The target is oxidized purine nucleoside triphosphate hydrolase from the Patescibacteria group.

Target sequence: MRPVTLCFLVKDNKVLLAIKKRSLSGFNVAIGKWNGVGGKVDSGETIKAAAVREISEEIGVKTDEKNLEKVGNIKFYFKDKSEWNQEVHIFLVRDWLGDPKESEEMMPKWYSHDEVPFEDMWQDDKHWLPMVLAGKKVEGRFDFINEGSQIDGFDIREI

Starting nanobody (VHH), numbered sequentially along the chain: QWQLVESGGGLVQAGGSLRLSCTASGRTSRIIVMGWYRQTAGNEREWVAYIINNGFIIYADSVKGRFTISRDNAKNTVYLQMNSLKPEDTAVYYCAAARELAGFPVGVPPKVSWGQGTPVTVSS

Predicted complex (target, then binder):
């Protein structure tokens, strides 16, 4: 199962989300969705090294692996597209250098925990992100059907 | 699923204007992006403009300043106002849309639905 990273910078009871506002190559499935920052783990790269690299690439801030607090491990199963299956490693980050930067493709924005824009986020996030922002750690799985367009079921638990 | 229905193409003199429209109809859908591609004979479809459901708009450099895209979210309709038309804008214009996914499969290319195309001819 492919490892992927997902990081949330947190400060003063706020969480940083970023929205992909465009792709220079045309349509992208992530356009118009708020999310944390992250992506694929490259060959020969550790999960934490990938997380630090993605934070720098996507929002232009620097942090260290020691500042990554592991808070979640969620498996995504795509029943009719099993090649899409992924294991999401979720981190909170409380310490970094620099200010998050808007780019041509990404716009970062701070949200209070009670103002998180779930309507404009991936549908799974409302089932686990509030727990993480409340200081809990989570694990579990989501099952998707119809080429990823629908959640079939999920199991999320505090650990 | 949904269908994309285009209209507004035709023949126009250089320097003229046309307005294309595209309506998504059918089953209830969460279309996240709608836009336009165009294709000339013997070439691949090229991206022209698109609008995201949150209002972000992107134009190809070749049409920026001359074309304006807009959307009526209540009708799932996108419009392309094409001004200052040039003979090189002659192409078949295709409406395109992508549906929202429930979860984010990292590295997956989008699945795009296409209209049938509407021909635009700009005479010199």
């Amino acid at each position: 199962m492919r490892p992927v990273t997902l990081c949330f910078l947190v400060k003063d009871n706020k969480v940083l989300l970023a929205i992909k506002k465009r792709s220079l190559s045309g349509f992208n499935v992530a356009i118009g969705k708020w999310n944390g920052v992250g992506g694929k783990v490259d060959s020969g790269e550790t999960i934490k090294a990938a997380a630090v690299r993605e934070i720098s690439e996507e929002i232009g801030v620097k942090t260290d692996e020691k500042n990554l607090e592991k808070v979640g491990n969620i498996k995504f199963y795509f029943k009719d597209k099993s090649e899409w299956n992924q294991e999401v490693h979720i981190f909170l980050v409380r310490d970094w250098l620099g200010d998050p930067k808007e780019s041509e493709e990404m716009m970062p924005k701070w949200y209070s925990h009670d103002e998180v824009p779930f309507e404009d986020m991936w549908q799974d996030d409302k089932h686990w992100l509030p727990m993480v922002l409340a200081g809990k750690k989570v694990e579990g799985r989501f099952d998707f059907i119809n080429e990823g367009s629908q959640i079939d079921g999920f199991d999320i638990r505090e650990i | 699923q949904w269908q994309l229905v285009e209209s507004g193409g035709g023949l126009v003199q250089a320097g003229g204007s046309l307005r294309l429209s595209c309506t998504a109809s059918g089953r209830t859908s969460r279309i996240i992006v709608m836009g336009w591609y165009r294709q000339t004979a013997g070439n691949e479809r090229e991206w022209v403009a698109y609008i995201i459901n949150n209002g972000f708009i992107i134009y190809a450099d070749s049409v920026k300043g001359r074309f304006t895209i807009s959307r009526d979210n209540a009708k799932n309709t996108v419009y392309l106002q094409m001004n200052s038309l040039k003979p090189e804008d002659t192409a078949v214009y295709y409406c395109a849309a992508a549906r929202e996914l429930a979860g984010f499969p990292v590295g997956v290319p989008p699945k795009v639905s296409w209209g049938q195309g509407t021909p635009v001819t700009v005479s010199s």

Nothing here is measured in an assay: all structures and effects on binding are computed predictions.

## Design 1: L101I and G103D

Following L101I and G103D in CDR3, the complex shows greatly impaired predicted binding. In the starting design, our first incumbent, Leu101 rests against target Val29 and Gly148, while Gly103 grazes target Trp122, Asp124, Phe144 and Gly148. The variant has no reliable pose, and this comparison cannot separate the two mutations.

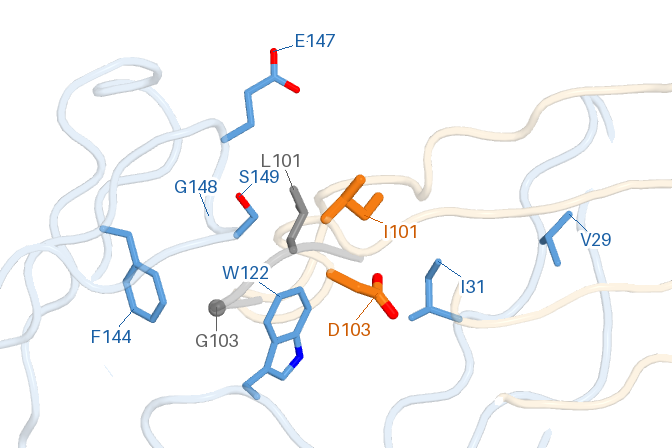
L101I and G103D near target Val29, Trp122 and Gly148, with old side chains gray, new ones orange and target residues blue. The close-ups each come from a single predicted structure, whose polar contacts are dashed; the text goes by what most predictions agree on, which may be fewer bonds.

## Design 2: A102S

For the A102S variant, modelled binding strength shrinks sharply. Ala102 in CDR3 makes backbone-to-backbone hydrogen bonds with target Gln123 and Gly148, and nestles against Phe144. Serine leaves the binding geometry uncertain; its hydroxyl may be hard to accommodate in this snug site.

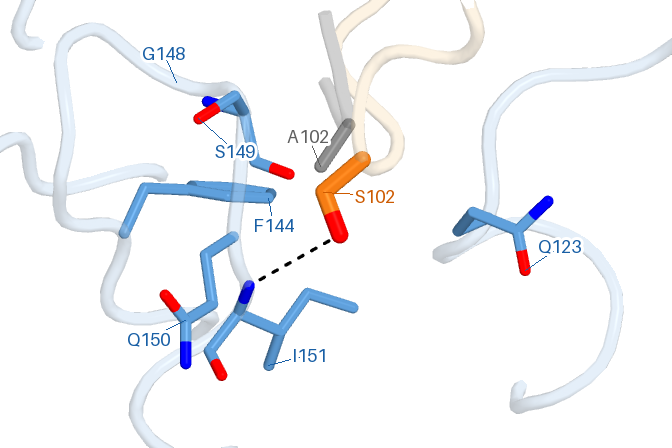
A102S with target Gln123, Phe144 and Gly148.

## Design 3: A96R

Relative to the incumbent, A96R is predicted to bind far worse. Ala96, at the base of CDR3, touches target Phe27. With arginine the binder cannot be placed reliably, suggesting that a long, charged side chain crowds this aromatic ring.

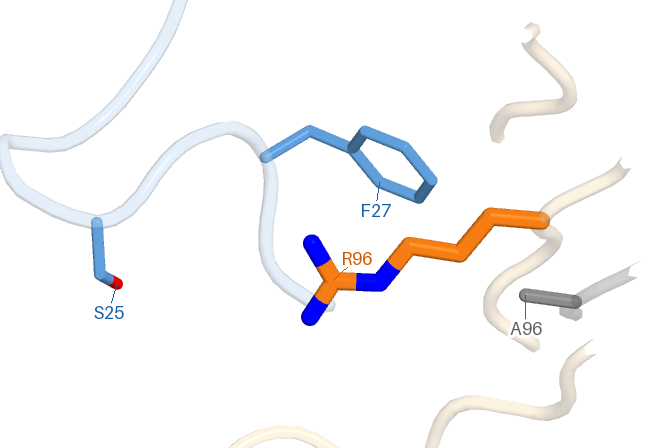
A96R with target Ser25 and Phe27.

## Design 4: G103A and V106D

Next come G103A and V106D in CDR3. Predicted affinity worsens greatly. Binder Val106 lies against target Val4, Gly39 and Lys40, and its backbone hydrogen-bonds to Arg2 and Gln86. No dependable pose remains. Burying aspartate could be costly, but the methyl added at binder position 103 may also contribute.

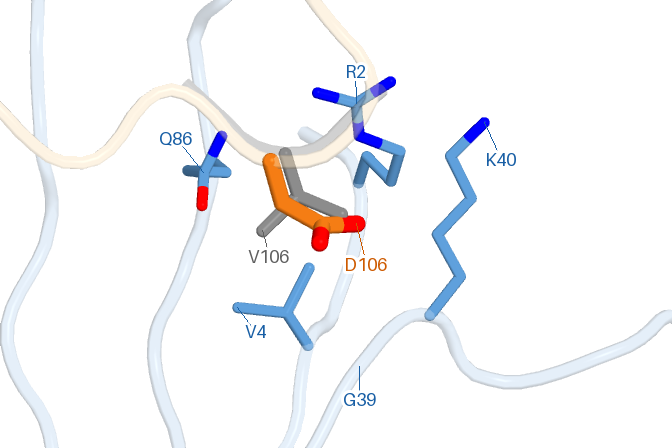
V106D with target Arg2, Val4, Lys40 and Gln86.

## Design 5: A102N

Following A102N, computed binding is severely impaired. Alanine's fit against target Gln123 and Phe144 gives way to an uncertain arrangement. Taken with serine, asparagine suggests that this binder position needs a small, nonpolar side chain.

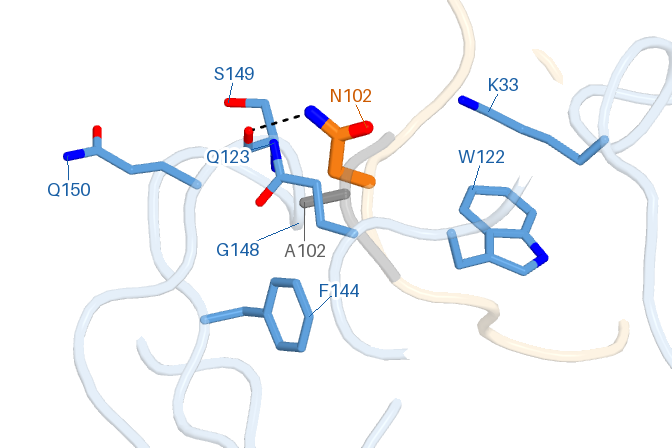
A102N with target Gln123, Phe144 and Gln150.

## Design 6: G103D

For G103D alone, expected binding strength falls steeply, and no trustworthy pose emerges. A carboxylate replacing the binder's glycine would plausibly be poorly solvated among the target's aromatic rings and repelled by its Asp124. This mutation could account for design 1, leaving the effect of L101I unknown.

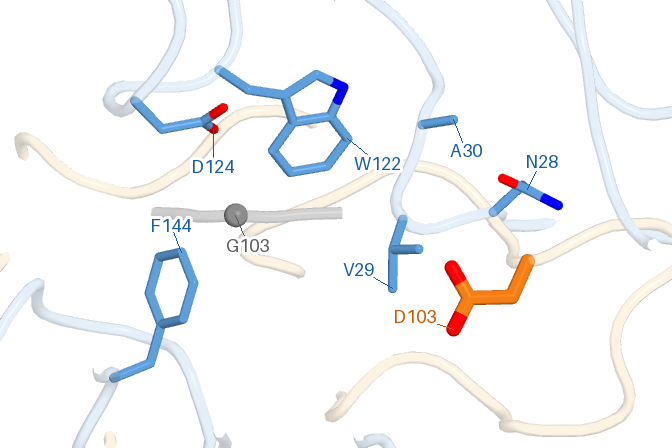
G103D laid onto the incumbent's pose, near target Trp122, Asp124 and Phe144.

## Design 7: R30E and N54E

Relative to the incumbent, R30E with N54E is predicted to bind much worse. Arg30 in CDR1 has no lasting target contact, and Asn54 in CDR2 only brushes target Ile19 and Gly32. The variant's placement is unresolved, and these sparse contacts do not explain the loss.

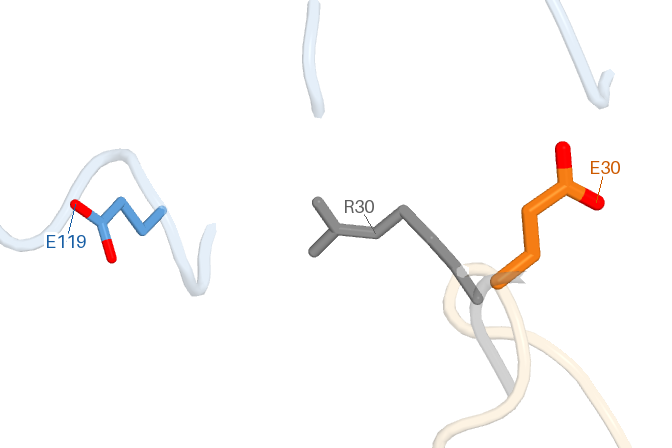
R30E laid onto the incumbent's pose, with target Glu119.

## Design 8: V106I and V108A

Now take V106I and V108A in CDR3. Modelled affinity worsens. Binder Val106 fits against target Val4, and binder Val108 against target Trp84; their replacements' contacts are uncertain. Isoleucine may crowd the first site, or alanine may underfill the second. The starting design remains the incumbent.

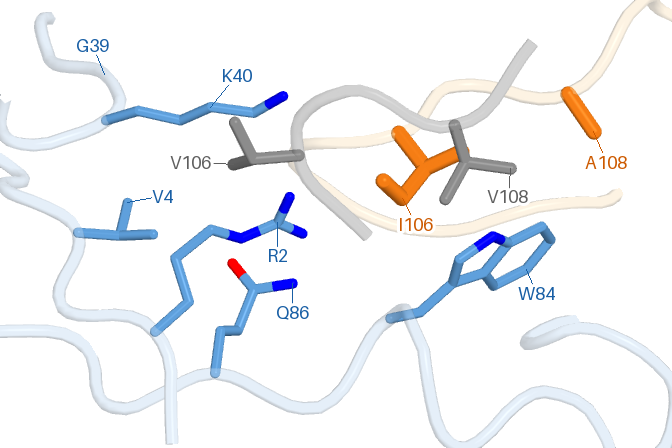
V106I and V108A with target Val4, Lys40 and Trp84.

## Design 9: I32Y

Following I32Y in CDR1, the complex shows improved predicted binding. Isoleucine lies against target Gly32 and Lys33. Tyrosine keeps the Lys33 contact and adds a hydrogen bond to the backbone of target Ile31, so combining a ring with a polar tip probably helps. Binder Phe56 also gains contact with Ile31, while binder Ala102 loses target Ser149. I32Y is carried forward.

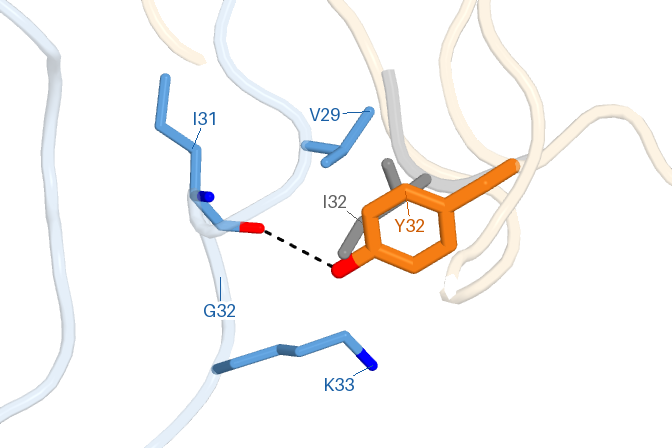
I32Y with target Ile31, Gly32 and Lys33.

## Design 10: I58L

For the I58L variant, computed binding strength stays about level. In CDR2, isoleucine touches target Lys21 and Arg22, whereas leucine touches only Lys21. Binder Tyr50 gains a hydrogen bond to that lysine's backbone, perhaps offsetting losses that include packing by binder Phe56. The incumbent keeps Ile58.

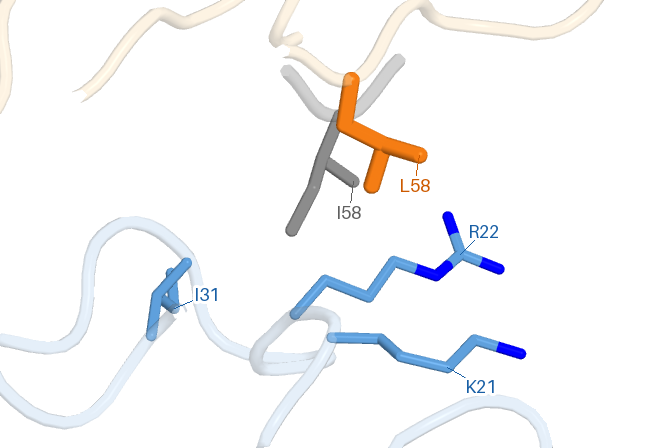
I58L with target Lys21 and Arg22.

## Design 11: V33I and P109E

Relative to the incumbent, V33I with P109E is expected to bind better. In CDR1, Ile33 retains valine's contact with target Phe27 and also reaches Ile31. Position 109 in CDR3 makes no persistent contact before or after. Nearby, binder Pro110 gains target Val29, and binder Lys111 loses its salt bridge to target Glu147. Extra hydrophobic packing may explain the gain, but neither mutation is tested alone. Both are carried forward.

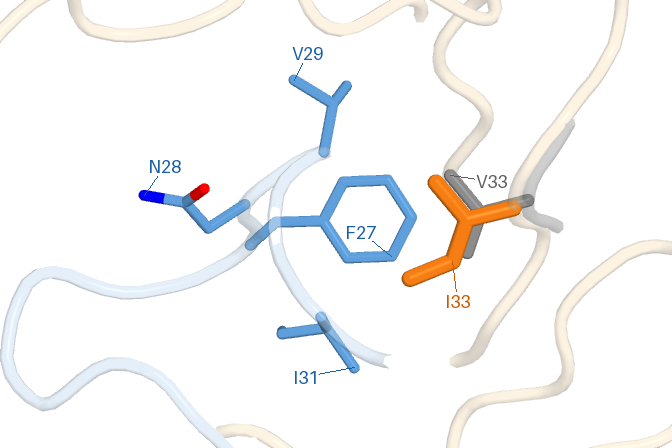
V33I with target Phe27 and Ile31.

## Design 12: A98L

The mutation here is A98L in CDR3. Predicted affinity improves. Alanine touches only target Phe27, while leucine extends across Phe27, Asn28 and Val29, apparently filling spare room along this loop. Elsewhere, binder Trp47 gains a hydrogen bond to the backbone of target Leu24, and binder Ile52 meets target Ile31. A98L joins the incumbent.

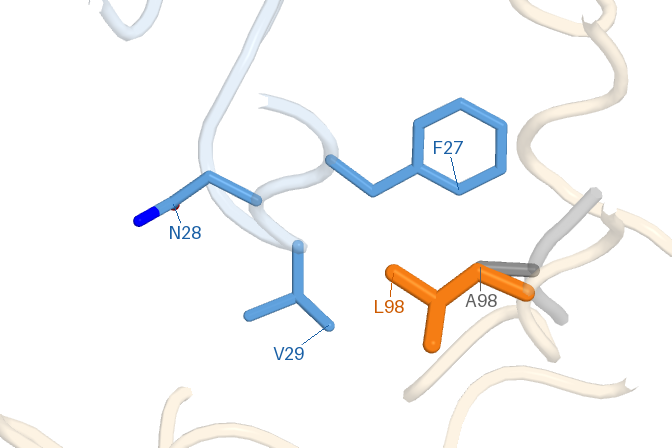
A98L with target Phe27, Asn28 and Val29.

## Design 13: G35T

Following G35T in CDR1, modelled binding is greatly impaired. Both glycine and threonine only skim target Phe27, but framework residues Tyr37 and Trp47 lose their hydrogen bonds to the target backbone at Phe27 and Leu24. The branched side chain may nudge this target loop out of its seat.

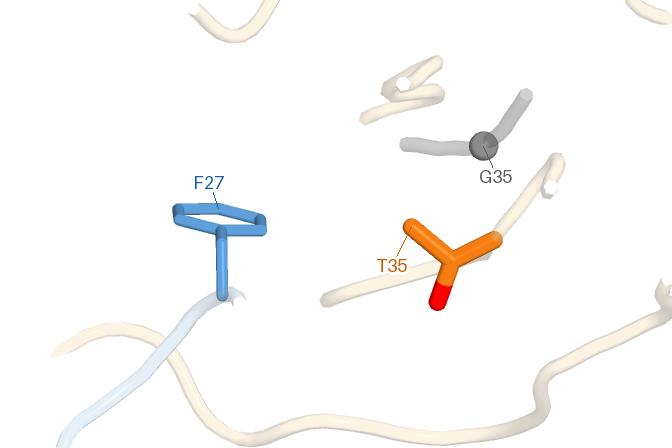
G35T with target Phe27.

## Design 14: Y32R and L101V

For the variant with Y32R and L101V, predicted binding strength shrinks. Binder Arg32 hydrogen-bonds to the backbone of target Val29 as well as Ile31, but brings positive charge close to target Lys33. Binder Val101 trades leucine's contact with target Trp84 for Trp122 and Ser149. Either repulsion or altered packing could be responsible.

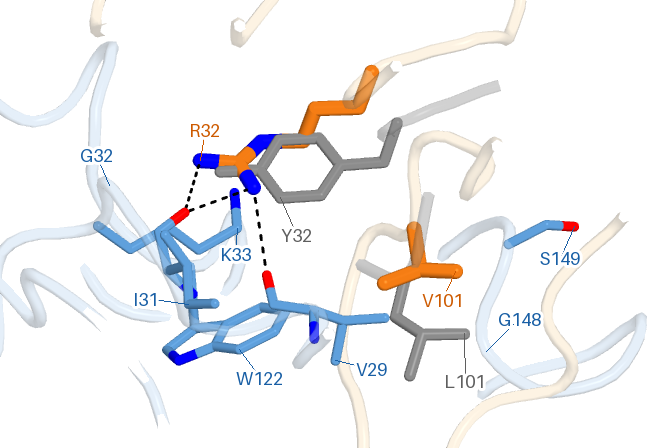
Y32R and L101V with target Val29, Ile31, Lys33 and Trp122.

## Design 15: A96V

Relative to the incumbent, A96V is expected to bind worse. Valine still touches target Phe27, but the hydrogen bond from binder Trp47 to target Leu24 disappears. Together with A96R, this suggests there is little room here beyond alanine's methyl group.

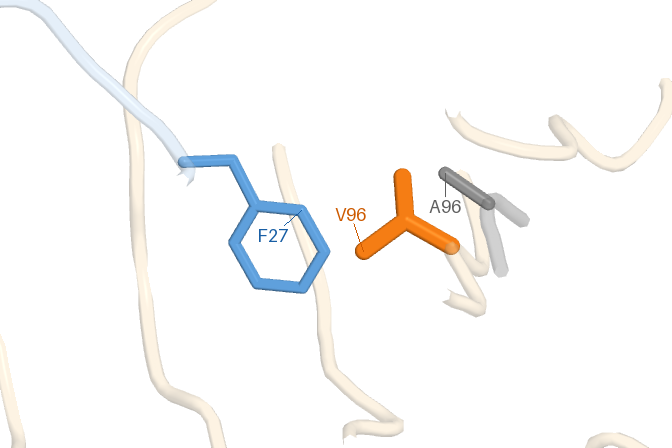
A96V with target Phe27.

## Design 16: Y32R

Consider Y32R by itself. Computed affinity worsens. Arginine again adds a hydrogen bond to the backbone of target Val29 and sits near Lys33, while binder Trp47 and Tyr50 lose contacts with target Leu24 and Gly26, respectively. Repulsion and a loosened loop seem to outweigh the extra bond.

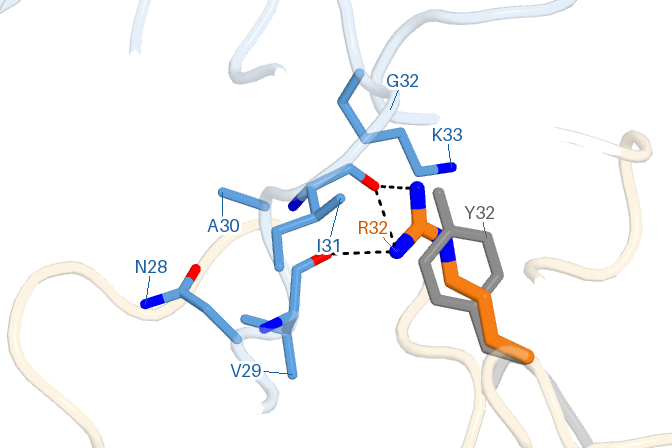
Y32R with target Val29, Ile31 and Lys33.

## Design 17: F56S and G103F

Following F56S and G103F, the complex shows impaired predicted binding. In CDR2, serine gives up Phe56's contacts with target Lys21, Ile31 and Gly32. In CDR3, Phe103 settles against target Phe76, Phe78, Asp124 and Phe144, which glycine only grazes, but binder Phe104 loses its backbone hydrogen bond to target Gln86. A ring thus appears to fit at 103, although its effect cannot be separated from that of F56S. Neither mutation is kept.

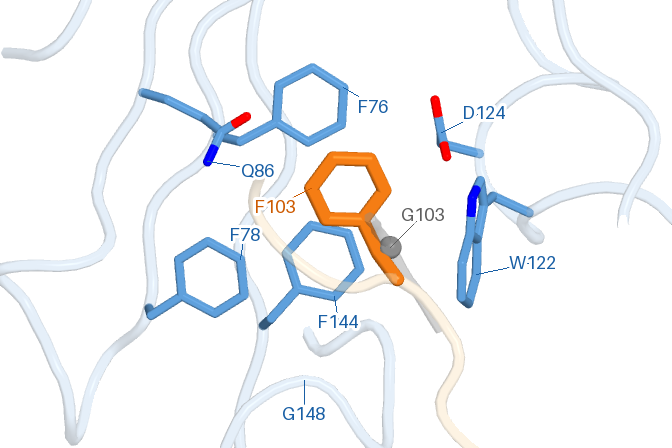
G103F with target Phe76, Phe78, Asp124 and Phe144.

## What the predictions favor

The best overall is design 12, which carries I32Y, V33I, A98L and P109E and is predicted to bind far better than the start, with a confidently modelled interface.

Final sequence: QWQLVESGGGLVQAGGSLRLSCTASGRTSRIYIMGWYRQTAGNEREWVAYIINNGFIIYADSVKGRFTISRDNAKNTVYLQMNSLKPEDTAVYYCAALRELAGFPVGVEPKVSWGQGTPVTVSS

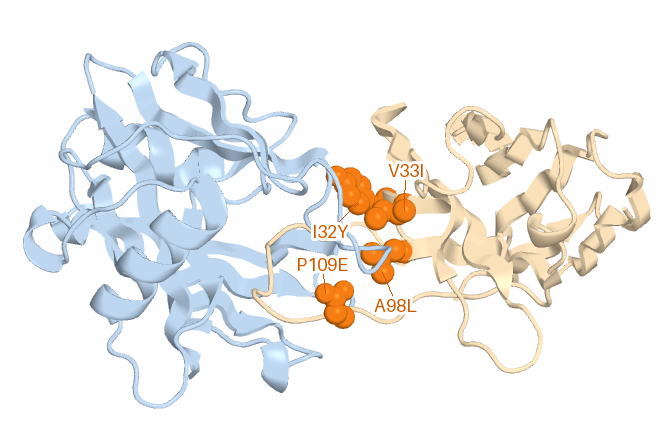
The final complex, with the target pale blue, the binder pale orange and side chains that differ from the start as orange spheres.

The predictions favor a binder that cradles the target loop around Phe27. Hydrophobic Ile33 and Leu98 supply packing, Gly35 and Ala96 stay small, and aromatic Tyr37, Trp47 and Tyr50 hydrogen-bond to the loop's backbone. Beside target Lys33, binder position 32 does best with tyrosine, a neutral hydrogen-bond donor. Binder Phe56 adds packing nearby, and position 58 accepts isoleucine or leucine.

Further along CDR3, the predictions favor keeping Leu101, Ala102, Phe104, Pro105, Val106 and Val108 nonpolar against a target surface rich in aromatic rings, with the backbone hydrogen bonds of 102, 104 and 106 intact. They argue against added bulk at binder positions 35 and 96, larger polar side chains at 102, negative charge at 103 and positive charge at 32. Acidic residues at 30, 54 and 106 also deserve caution, though that evidence comes only from paired mutations.